# An antibody Fv against a helical face of PsbQ

The surface covered by this antibody was a mostly helical face of the photosystem II protein PsbQ from Nostoc. It ran from a serine-containing loop, across a hydrophobic patch, to a cluster of basic side chains. All structures here were computed, and every binding outcome is a prediction from a modeled interface rather than a measurement.

Target: MKSIFIGYLLALTLLTACSKAAPDRLTEELQTVKSWTATSKMVADAWVRGAVPKVYAKQTLNKAQQEFQTETDNIAQIESSTAIPQSYKLALLGHIKRLAKITEQMSTAVEQENYSVVSQRLGDLSQEGQTLDSQLPQQNKP

Starting Fv: VH: QVQLVQSGAEVKKPGASVKVSCKAFGYTFTSSYIHWVRQAPGQGLEWVGWIDPFIGETNYAQKFQGRVTMTRDTSISTAYMELSRLRSDDTAVYYCARFPLFLSLFDIWGQGTMVTVSS VL: DIQMTQSPSSVSASVGDRVTIACRASESILTDLNWYQQRPGKAPQLLIYAASKLHSGVPSRFSGSGSGTDFTLTINSLQPEDFATYYCQQSVSFVATFGGGTKLEIK

Predicted structure:
């Protein structure tokens, strides 16, 4: 059983040659978005609490913003299908663009030492993250 | 209590501009897109464009490029559509409508604003 | 640029009749198709979304079907309050293209 299954997986990967199925690609890109959302929440909260320096918080939020933009581009390139309808993909992109904007605003507020704006954006970041989490594709096949 | 309330009717001359407002009540204004749709007398529905009120991004129908500007003021939960260089064929009722992204539908509509363009 | 073709443009029917309205997209929109009802002098109201799902509060006499390019709205046992114009609308690219409308007149 185990050896036969491994053999079929190797043969499938050779036949599909450097290509990953669109649902698996989308899941990976959304996990990256989730990871940077969590990192942004953690670093901004730590900065508000005085646990990390301003420069570290600003640099991390700037990197998160860049990564959200990269994920927008990556997800836009994933081919639409019955499993990934165009309207669903565009809704995901809309929310990821919002995450990029939130982290940009948080980085600016950290530079200005505006704790109340950072705390407000933390609320917005949590809300957008929860919206995306509720929409993550399941690995179960229909 | 979720509703969109639009500004009152406007009468304009050709070449003028009009700015219609759409105020949101009962939901988080920035959570959904706002679309603008118009309807000329006795005619069907025509899409004008959308705004993401959170980031300010817009997308306009090609027919309106260069003449329409959509903006918002998040402090008063209000979206705006400005149409310039008005022509008689811009006479229509202009609707704003809420568009929840993952549903991809118009679930709440404003009451409409009649814009009449006549000499 | 997805075009939506709706037919018929008008229909006259009696209370209790079954009415069928067709909507065709110029290219596949999968199931990204909504139906709206507009009563005279009123804003449109959502009836059906995702081709076949009834919006909250919509009577079960309304139904939608189809996928790809061909879609149908059916009203079973027509009621006097169903006098209205019906629109299909696609939302594949957040560009909301509407069908031309079907005016339903009750005899």
């Amino acid at each position: 059983m185990k050896s036969i299954f491994i053999g079929y997986l190797l043969a499938l990967t050779l036949l599909t040659a450097c290509s990953k199925a669109a649902p698996d690609r989308l899941t990976e890109e959304l996990q990256t978005v989730k990871s940077w959302t969590a990192t942004s929440k953690m670093v901004a909260d730590a900065w508000v609490r005085g646990a990390v320096p301003k420069v570290y918080a600003k640099q991390t939020l700037n990197k998160a913003q860049q990564e959200f933009q990269t994920e927008t581009d990556n997800i836009a390139q994933i081919e639409s299908s019955t499993a990934i309808p165009q309207s669903y993909k565009l809704a995901l992109l809309g929310h990821i663009k919002r995450l990029a904007k939130i982290t940009e605003q948080m980085s600016t507020a950290v530079e200005q030492e505006n704790y109340s704006v950072v705390s407000q954006r933390l609320g917005d970041l949590s809300q957008e993250g929860q919206t995306l989490d509720s929409q993550l594709p399941q690995q179960n096949k229909p | 209590q979720v509703q969109l309330v639009q500004s009152g009717a406007e009468v304009k001359k050709p070449g003028a501009s009009v700015k219609v407002s759409c105020k949101a009540f009962g939901y988080t204004f920035t959570s959904s897109y706002i679309h603008w749709v118009r309807q000329a007398p006795g005619q069907g529905l025509e899409w004008v464009g959308w705004i993401d009120p959170f980031i300010g991004e817009t997308n306009y129908a090609q027919k309106f490029q260069g003449r329409v500007t959509m903006t918002r003021d998040t402090s008063i939960s209000t979206a705006y559509m400005e149409l310039s260089r008005l022509r008689s064929d811009d006479t229509a009722v202009y609707y704003c409508a809420r568009f929840p992204l993952f549903l991809s539908l118009f679930d709440i509509w404003g009451q409409g604003t009649m814009v009449t363009v006549s000499s | 640029d997805i075009q939506m073709t709706q037919s018929p443009s008008s229909v006259s029917a009696s209370v209790g009749d079954r009415v069928t309205i067709a909507c065709r997209a110029s290219e596949s929109i999968l199931t990204d198709l909504n139906w709206y009802q507009q009563r005279p002098g009123k804003a449109p109201q959502l009836l059906i979304y995702a081709a076949s799902k009834l919006h909250s509060g919509v009577p079960s006499r309304f139904s939608g079907s189809g996928s790809g390019t061909d879609f149908t709205l059916t009203i079973n046992s027509l009621q006097p309050e169903d006098f209205a114009t019906y629109y299909c609308q696609q939302s594949v690219s957040f560009v909301a293209t509407f069908g031309g409308g079907t005016k339903l007149e009750i005899k």

Antibody residues carry H: or L: for the heavy or light chain, with sequential numbering along each, and target residues have no prefix. Initially, CDR-H2 faced K97, R98 and K101, CDR-H3 covered the patch around A91, and the light chain met S81, Q86, S87 and L90.

## The basic cluster

The first variant combined Y to D at position H:33, I to D at H:55 and F to L at L:94. The tyrosine had grazed G94 and R98, the isoleucine had rested against R98 and K101, and the phenylalanine had covered L90. Binding was predicted to weaken sharply. No reliable pose emerged, so the loss could not be traced to particular contacts.

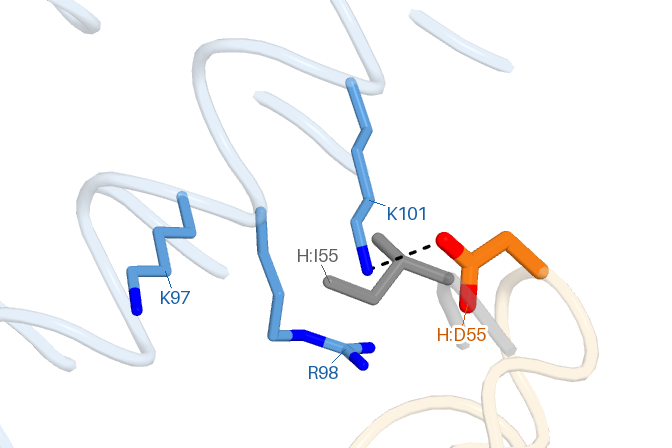
I to D at H:55 is shown near K97, R98 and K101, with the old side chain gray, the new one orange and target residues blue. Throughout, dashed lines are the polar contacts of just the one model drawn; a bond that most other predictions lack is treated as absent in the text.

F to D at position H:54 replaced a ring lying against R98, I102 and D124. This was computed to be highly unfavorable. The binding geometry became uncertain, but aspartate plausibly sacrificed nonpolar packing while bringing negative charge near D124.

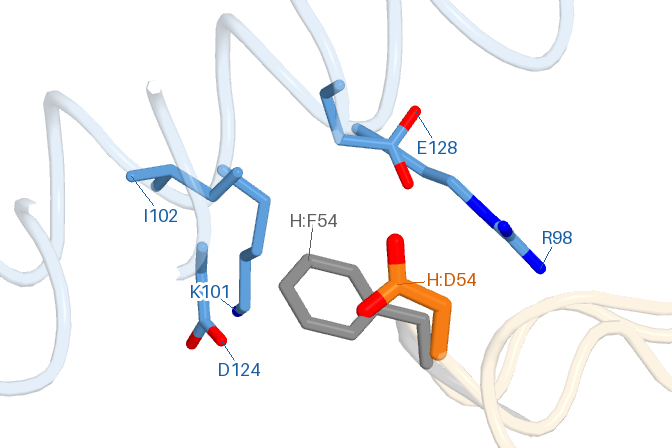
F to D at H:54 is overlaid on the earlier pose beside R98, K101, I102, D124 and E128.

## S87 and the hydrophobic patch

S to T at position L:91 altered a residue in marginal contact with S87. The variant outperformed the starting design in silico and became the running best. Threonine touched S87 just as lightly, leaving the gain unexplained by contacts.

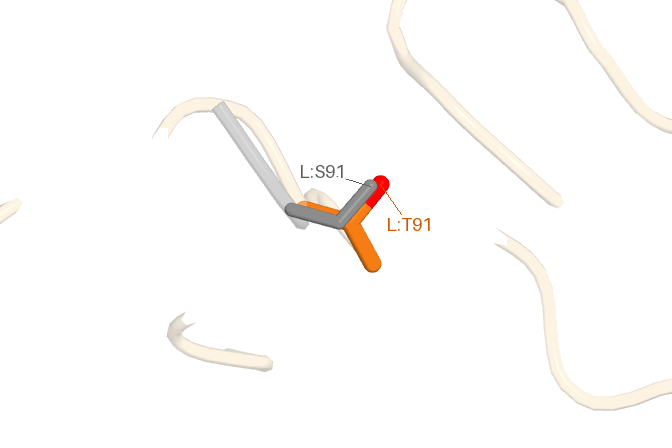
S to T at L:91 is shown with no target residue close enough to draw.

Next came F to P at position H:102 with D to F at L:32. H:F102 had nestled among Y88, A91, L92, H95, T131 and Q135, while L:D32 had hydrogen-bonded to S87. The pair was predicted to diminish binding greatly. No dependable complex resulted; losing either the aromatic packing or the hydrogen bond could have been responsible.

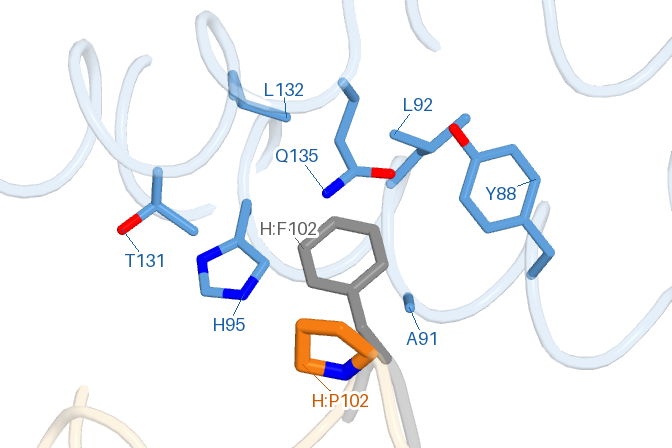
F to P at H:102 is overlaid on the earlier pose among Y88, A91, L92, H95, T131, L132 and Q135.

## The loops around R98

F to M at position H:54 was paired with F to H at H:99. The former ring had contacted R98, I102 and D124, whereas the latter had no persistent target partner. This combination was predicted to boost binding, and both substitutions were carried forward. H:M54 lay against R98 and E128, H:H99 still lacked a steady contact, and H:L101 gained packing with H95. Flexible methionine may have fitted better, although an indirect effect of histidine was also possible.

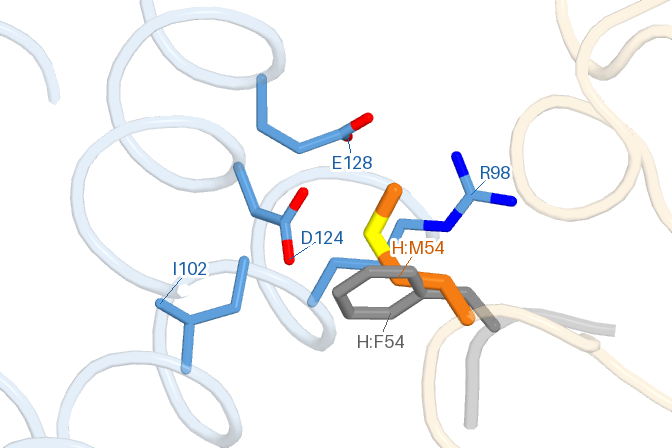
F to M at H:54 is shown with R98, I102, D124 and E128.

Another variant made M to F at position H:54, I to F at H:55 and S to A at L:93. The methionine had met R98 and E128, the isoleucine R98 and K101, and the serine had brushed L90. It underperformed the running best by a wide margin in silico and could not be placed reliably. Adjacent rings may have crowded the basic cluster.

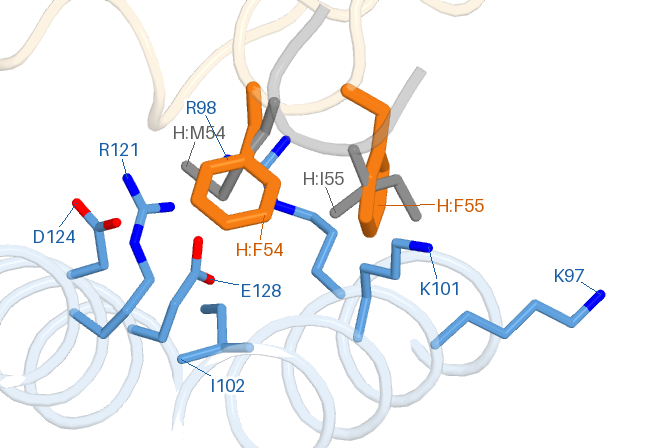
M to F at H:54 and I to F at H:55 appear with K97, R98, K101, I102, R121, D124 and E128.

I to E at position H:55, E to Q at H:57 and D to I at L:32 replaced residues that had, respectively, packed against R98 and K101, formed a salt bridge with K97, and hydrogen-bonded to S87. Together they were computed to be strongly unfavorable. With no trustworthy pose, their effects could not be separated.

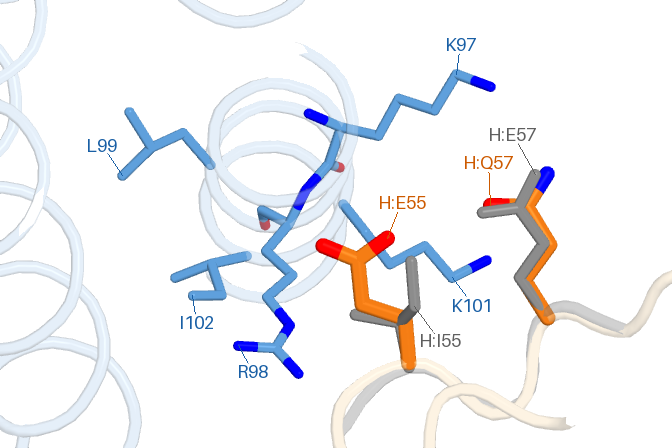
I to E at H:55 and E to Q at H:57 are overlaid on the earlier pose near K97, R98, L99, K101 and I102.

S to N at position H:31 came with I to V at H:55 and L to V at H:101. H:S31 had made a backbone hydrogen bond to R98, H:I55 had leaned on R98 and K101, and H:L101 had covered A91, G94 and H95. The set was predicted to weaken binding severely. Its contacts were unresolved, but the shorter valines may have left gaps.

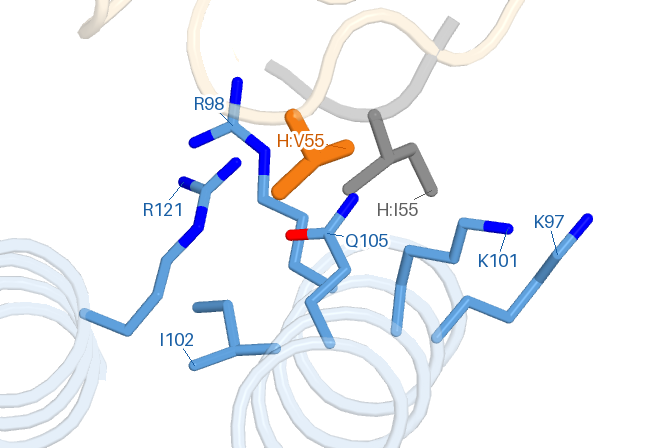
I to V at H:55 is shown with K97, R98, K101, I102, Q105 and R121.

The next variant joined M to R at position H:54, T to Y at L:91 and F to V at L:94. The methionine had contacted R98 and E128, the threonine had skimmed S87, and the phenylalanine had covered L90 and A91. In silico it underperformed badly, without a credible pose. Repulsion from R98, crowding at L:91 and reduced packing on L90 were all possible causes.

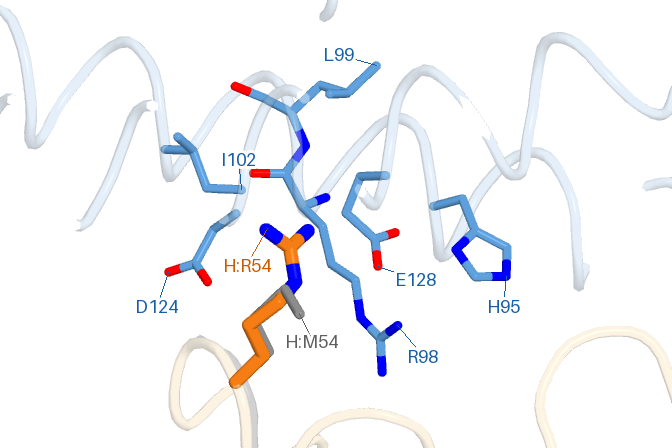
M to R at H:54 is overlaid on the earlier pose with H95, R98, L99, I102, D124 and E128.

## Heavy-chain contacts along the helix

Y to F at position H:33 accompanied S to T at H:104. The tyrosine had lightly touched G94 and R98, as the serine had S87. These substitutions were predicted to diminish binding substantially. H:F33 still grazed R98 and H:T104 packed against S87, but the backbone hydrogen bond from H:S31 to R98 disappeared. A small shift in the loops may have cost more than the added packing supplied.

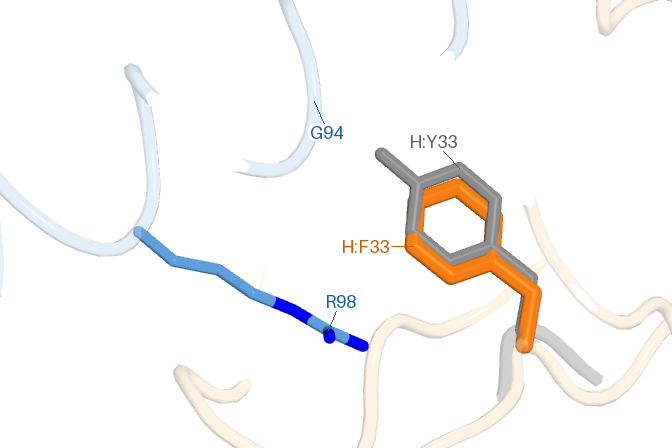
Y to F at H:33 is shown beside G94 and R98.

M to F at position H:54 was then combined with F to Y at H:102. The methionine had rested on R98 and E128, and the ring among Y88, A91, L92, H95, T131 and Q135. The result was computed to be very unfavorable, with no reliable placement. The patch may have accommodated a hydroxyl poorly, though the loss of methionine confounded that reading.

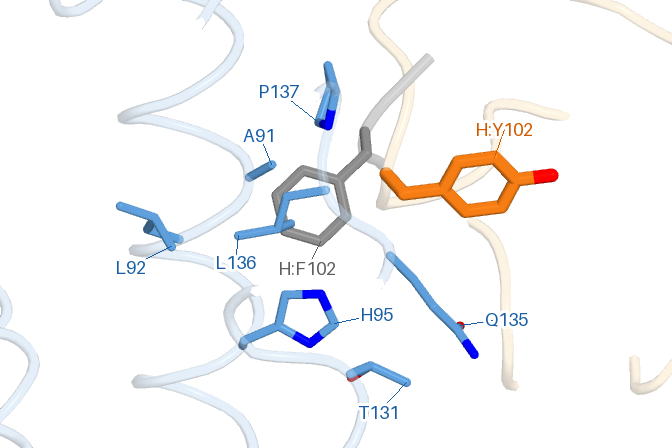
F to Y at H:102 is shown with A91, L92, H95, T131, Q135, L136 and P137.

M to F at position H:54 and I to F at H:55 returned as a pair, replacing side chains that together had touched R98, K101 and E128. The variant greatly underperformed in silico, and its pose was uncertain. The earlier L:93 substitution was therefore not needed for a large predicted loss.

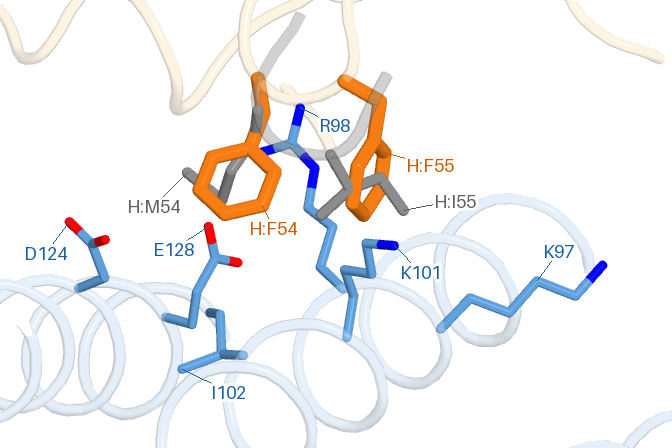
M to F at H:54 and I to F at H:55 appear with K97, R98, K101, I102, D124 and E128.

## The Q86 and S87 edge

S to Q at position H:31 and D to H at L:32 changed the hydrogen-bond partners of R98 and S87, respectively. Binding was predicted to weaken markedly. No clear arrangement emerged, but either larger side chain might have disturbed a closely spaced polar contact.

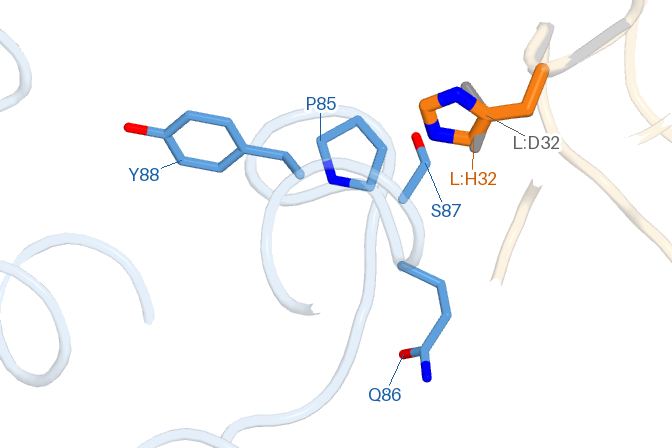
D to H at L:32 is overlaid on the earlier pose beside P85, Q86, S87 and Y88.

G to D at position H:56, S to G at H:104 and L to A at H:105 came together. The serine had brushed S87, and the others had no steady target contact. This variant was predicted to strengthen binding and became the running best. None of the new residues held a steady target contact, but L:L30 gained packing on S80, and L:D32 gained hydrogen bonds to the backbones of Q86 and S87. Trimming CDR-H3 may have let the light chain settle closer, although no substitution was isolated.

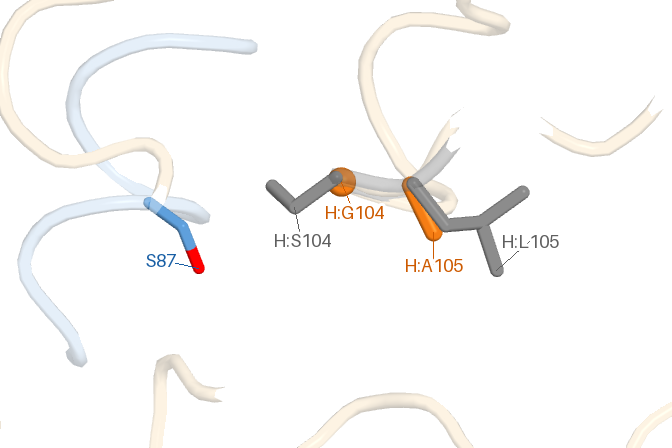
S to G at H:104 and L to A at H:105 are shown with S87.

D to F at position L:32 was paired with S to L at L:93. The aspartate had hydrogen-bonded to Q86 and S87, while the serine had only skimmed L90. The pair was computed to be highly unfavorable and gave no dependable pose. Phenylalanine's inability to replace those hydrogen bonds was a likely contributor.

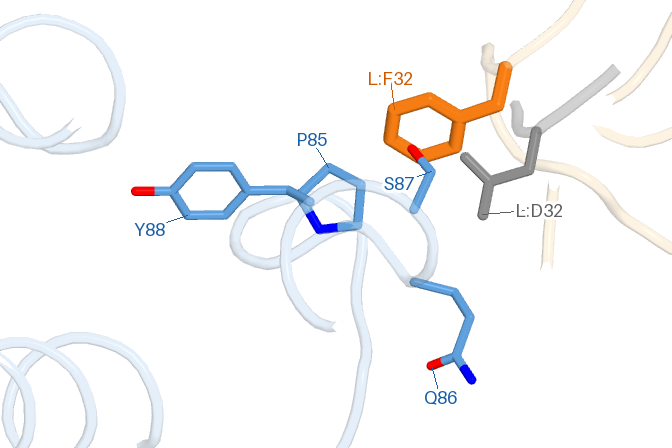
D to F at L:32 is shown with P85, Q86, S87 and Y88.

## Beside K101

I to D at position H:55, now alone, replaced the side chain resting against R98 and K101. It was predicted to diminish binding sharply. Aspartate packed against K101 and formed a salt bridge with it, but its packing on R98 was gone, as was the H:S31 backbone hydrogen bond to R98. The new charge pair apparently could not repay those losses.

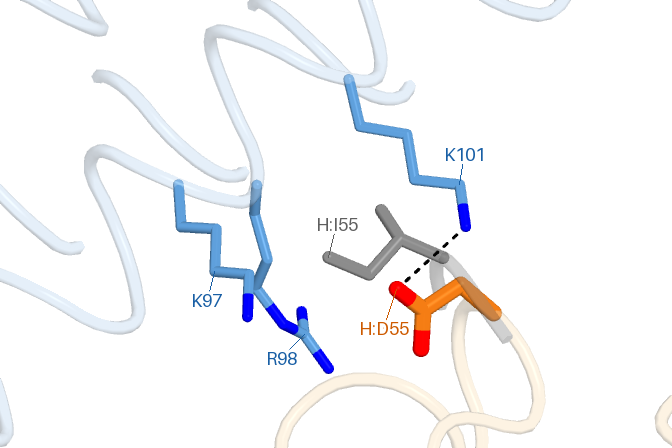
I to D at H:55 is shown with K97, R98 and K101.

## The whole interface

The overall best design carried H:M54, H:D56, H:H99, H:G104, H:A105 and L:T91, and it far outperformed the starting Fv in silico, with a confidently modeled interface.

Final Fv: VH: QVQLVQSGAEVKKPGASVKVSCKAFGYTFTSSYIHWVRQAPGQGLEWVGWIDPMIDETNYAQKFQGRVTMTRDTSISTAYMELSRLRSDDTAVYYCARHPLFLGAFDIWGQGTMVTVSS VL: DIQMTQSPSSVSASVGDRVTIACRASESILTDLNWYQQRPGKAPQLLIYAASKLHSGVPSRFSGSGSGTDFTLTINSLQPEDFATYYCQQTVSFVATFGGGTKLEIK

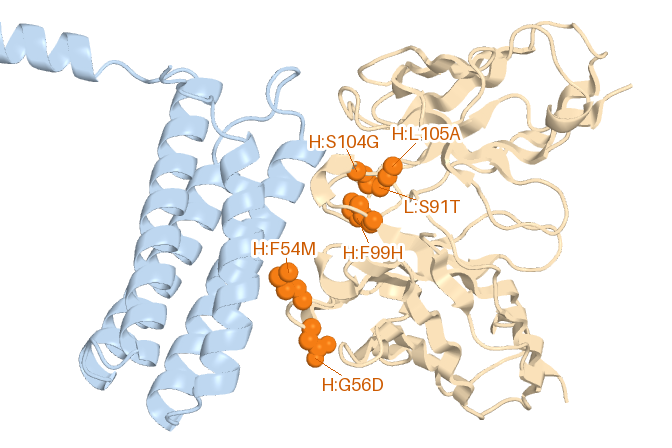
The final complex shows the target in pale blue, the binder in pale orange and side chains that differ from the start as orange spheres.

The predictions favored surrounding R98 with a salt bridge from H:D52, backbone hydrogen bonds from H:T30 and H:S31, and nonpolar packing from H:M54 and H:I55. Arginine and lysine have long hydrocarbon stems, which may explain why this basic cluster suited methionine and isoleucine.

On the hydrophobic patch, the favored design kept leucine at H:101 and phenylalanine at H:102 and L:94. At the polar edge it kept the hydrogen-bonding aspartate at L:32, flanked by packing from L:L30 and L:V92, with threonine at L:91 and small residues at H:104 and H:105.

The clearest predicted liability was aspartate at H:54 or H:55, each tested alone. Combined substitutions also argued, less directly, against adjacent rings at those positions, replacing L:D32 or altering H:F102. Overall, the predictions favored preserving close packing and hydrogen bonds over simply matching the target's charge.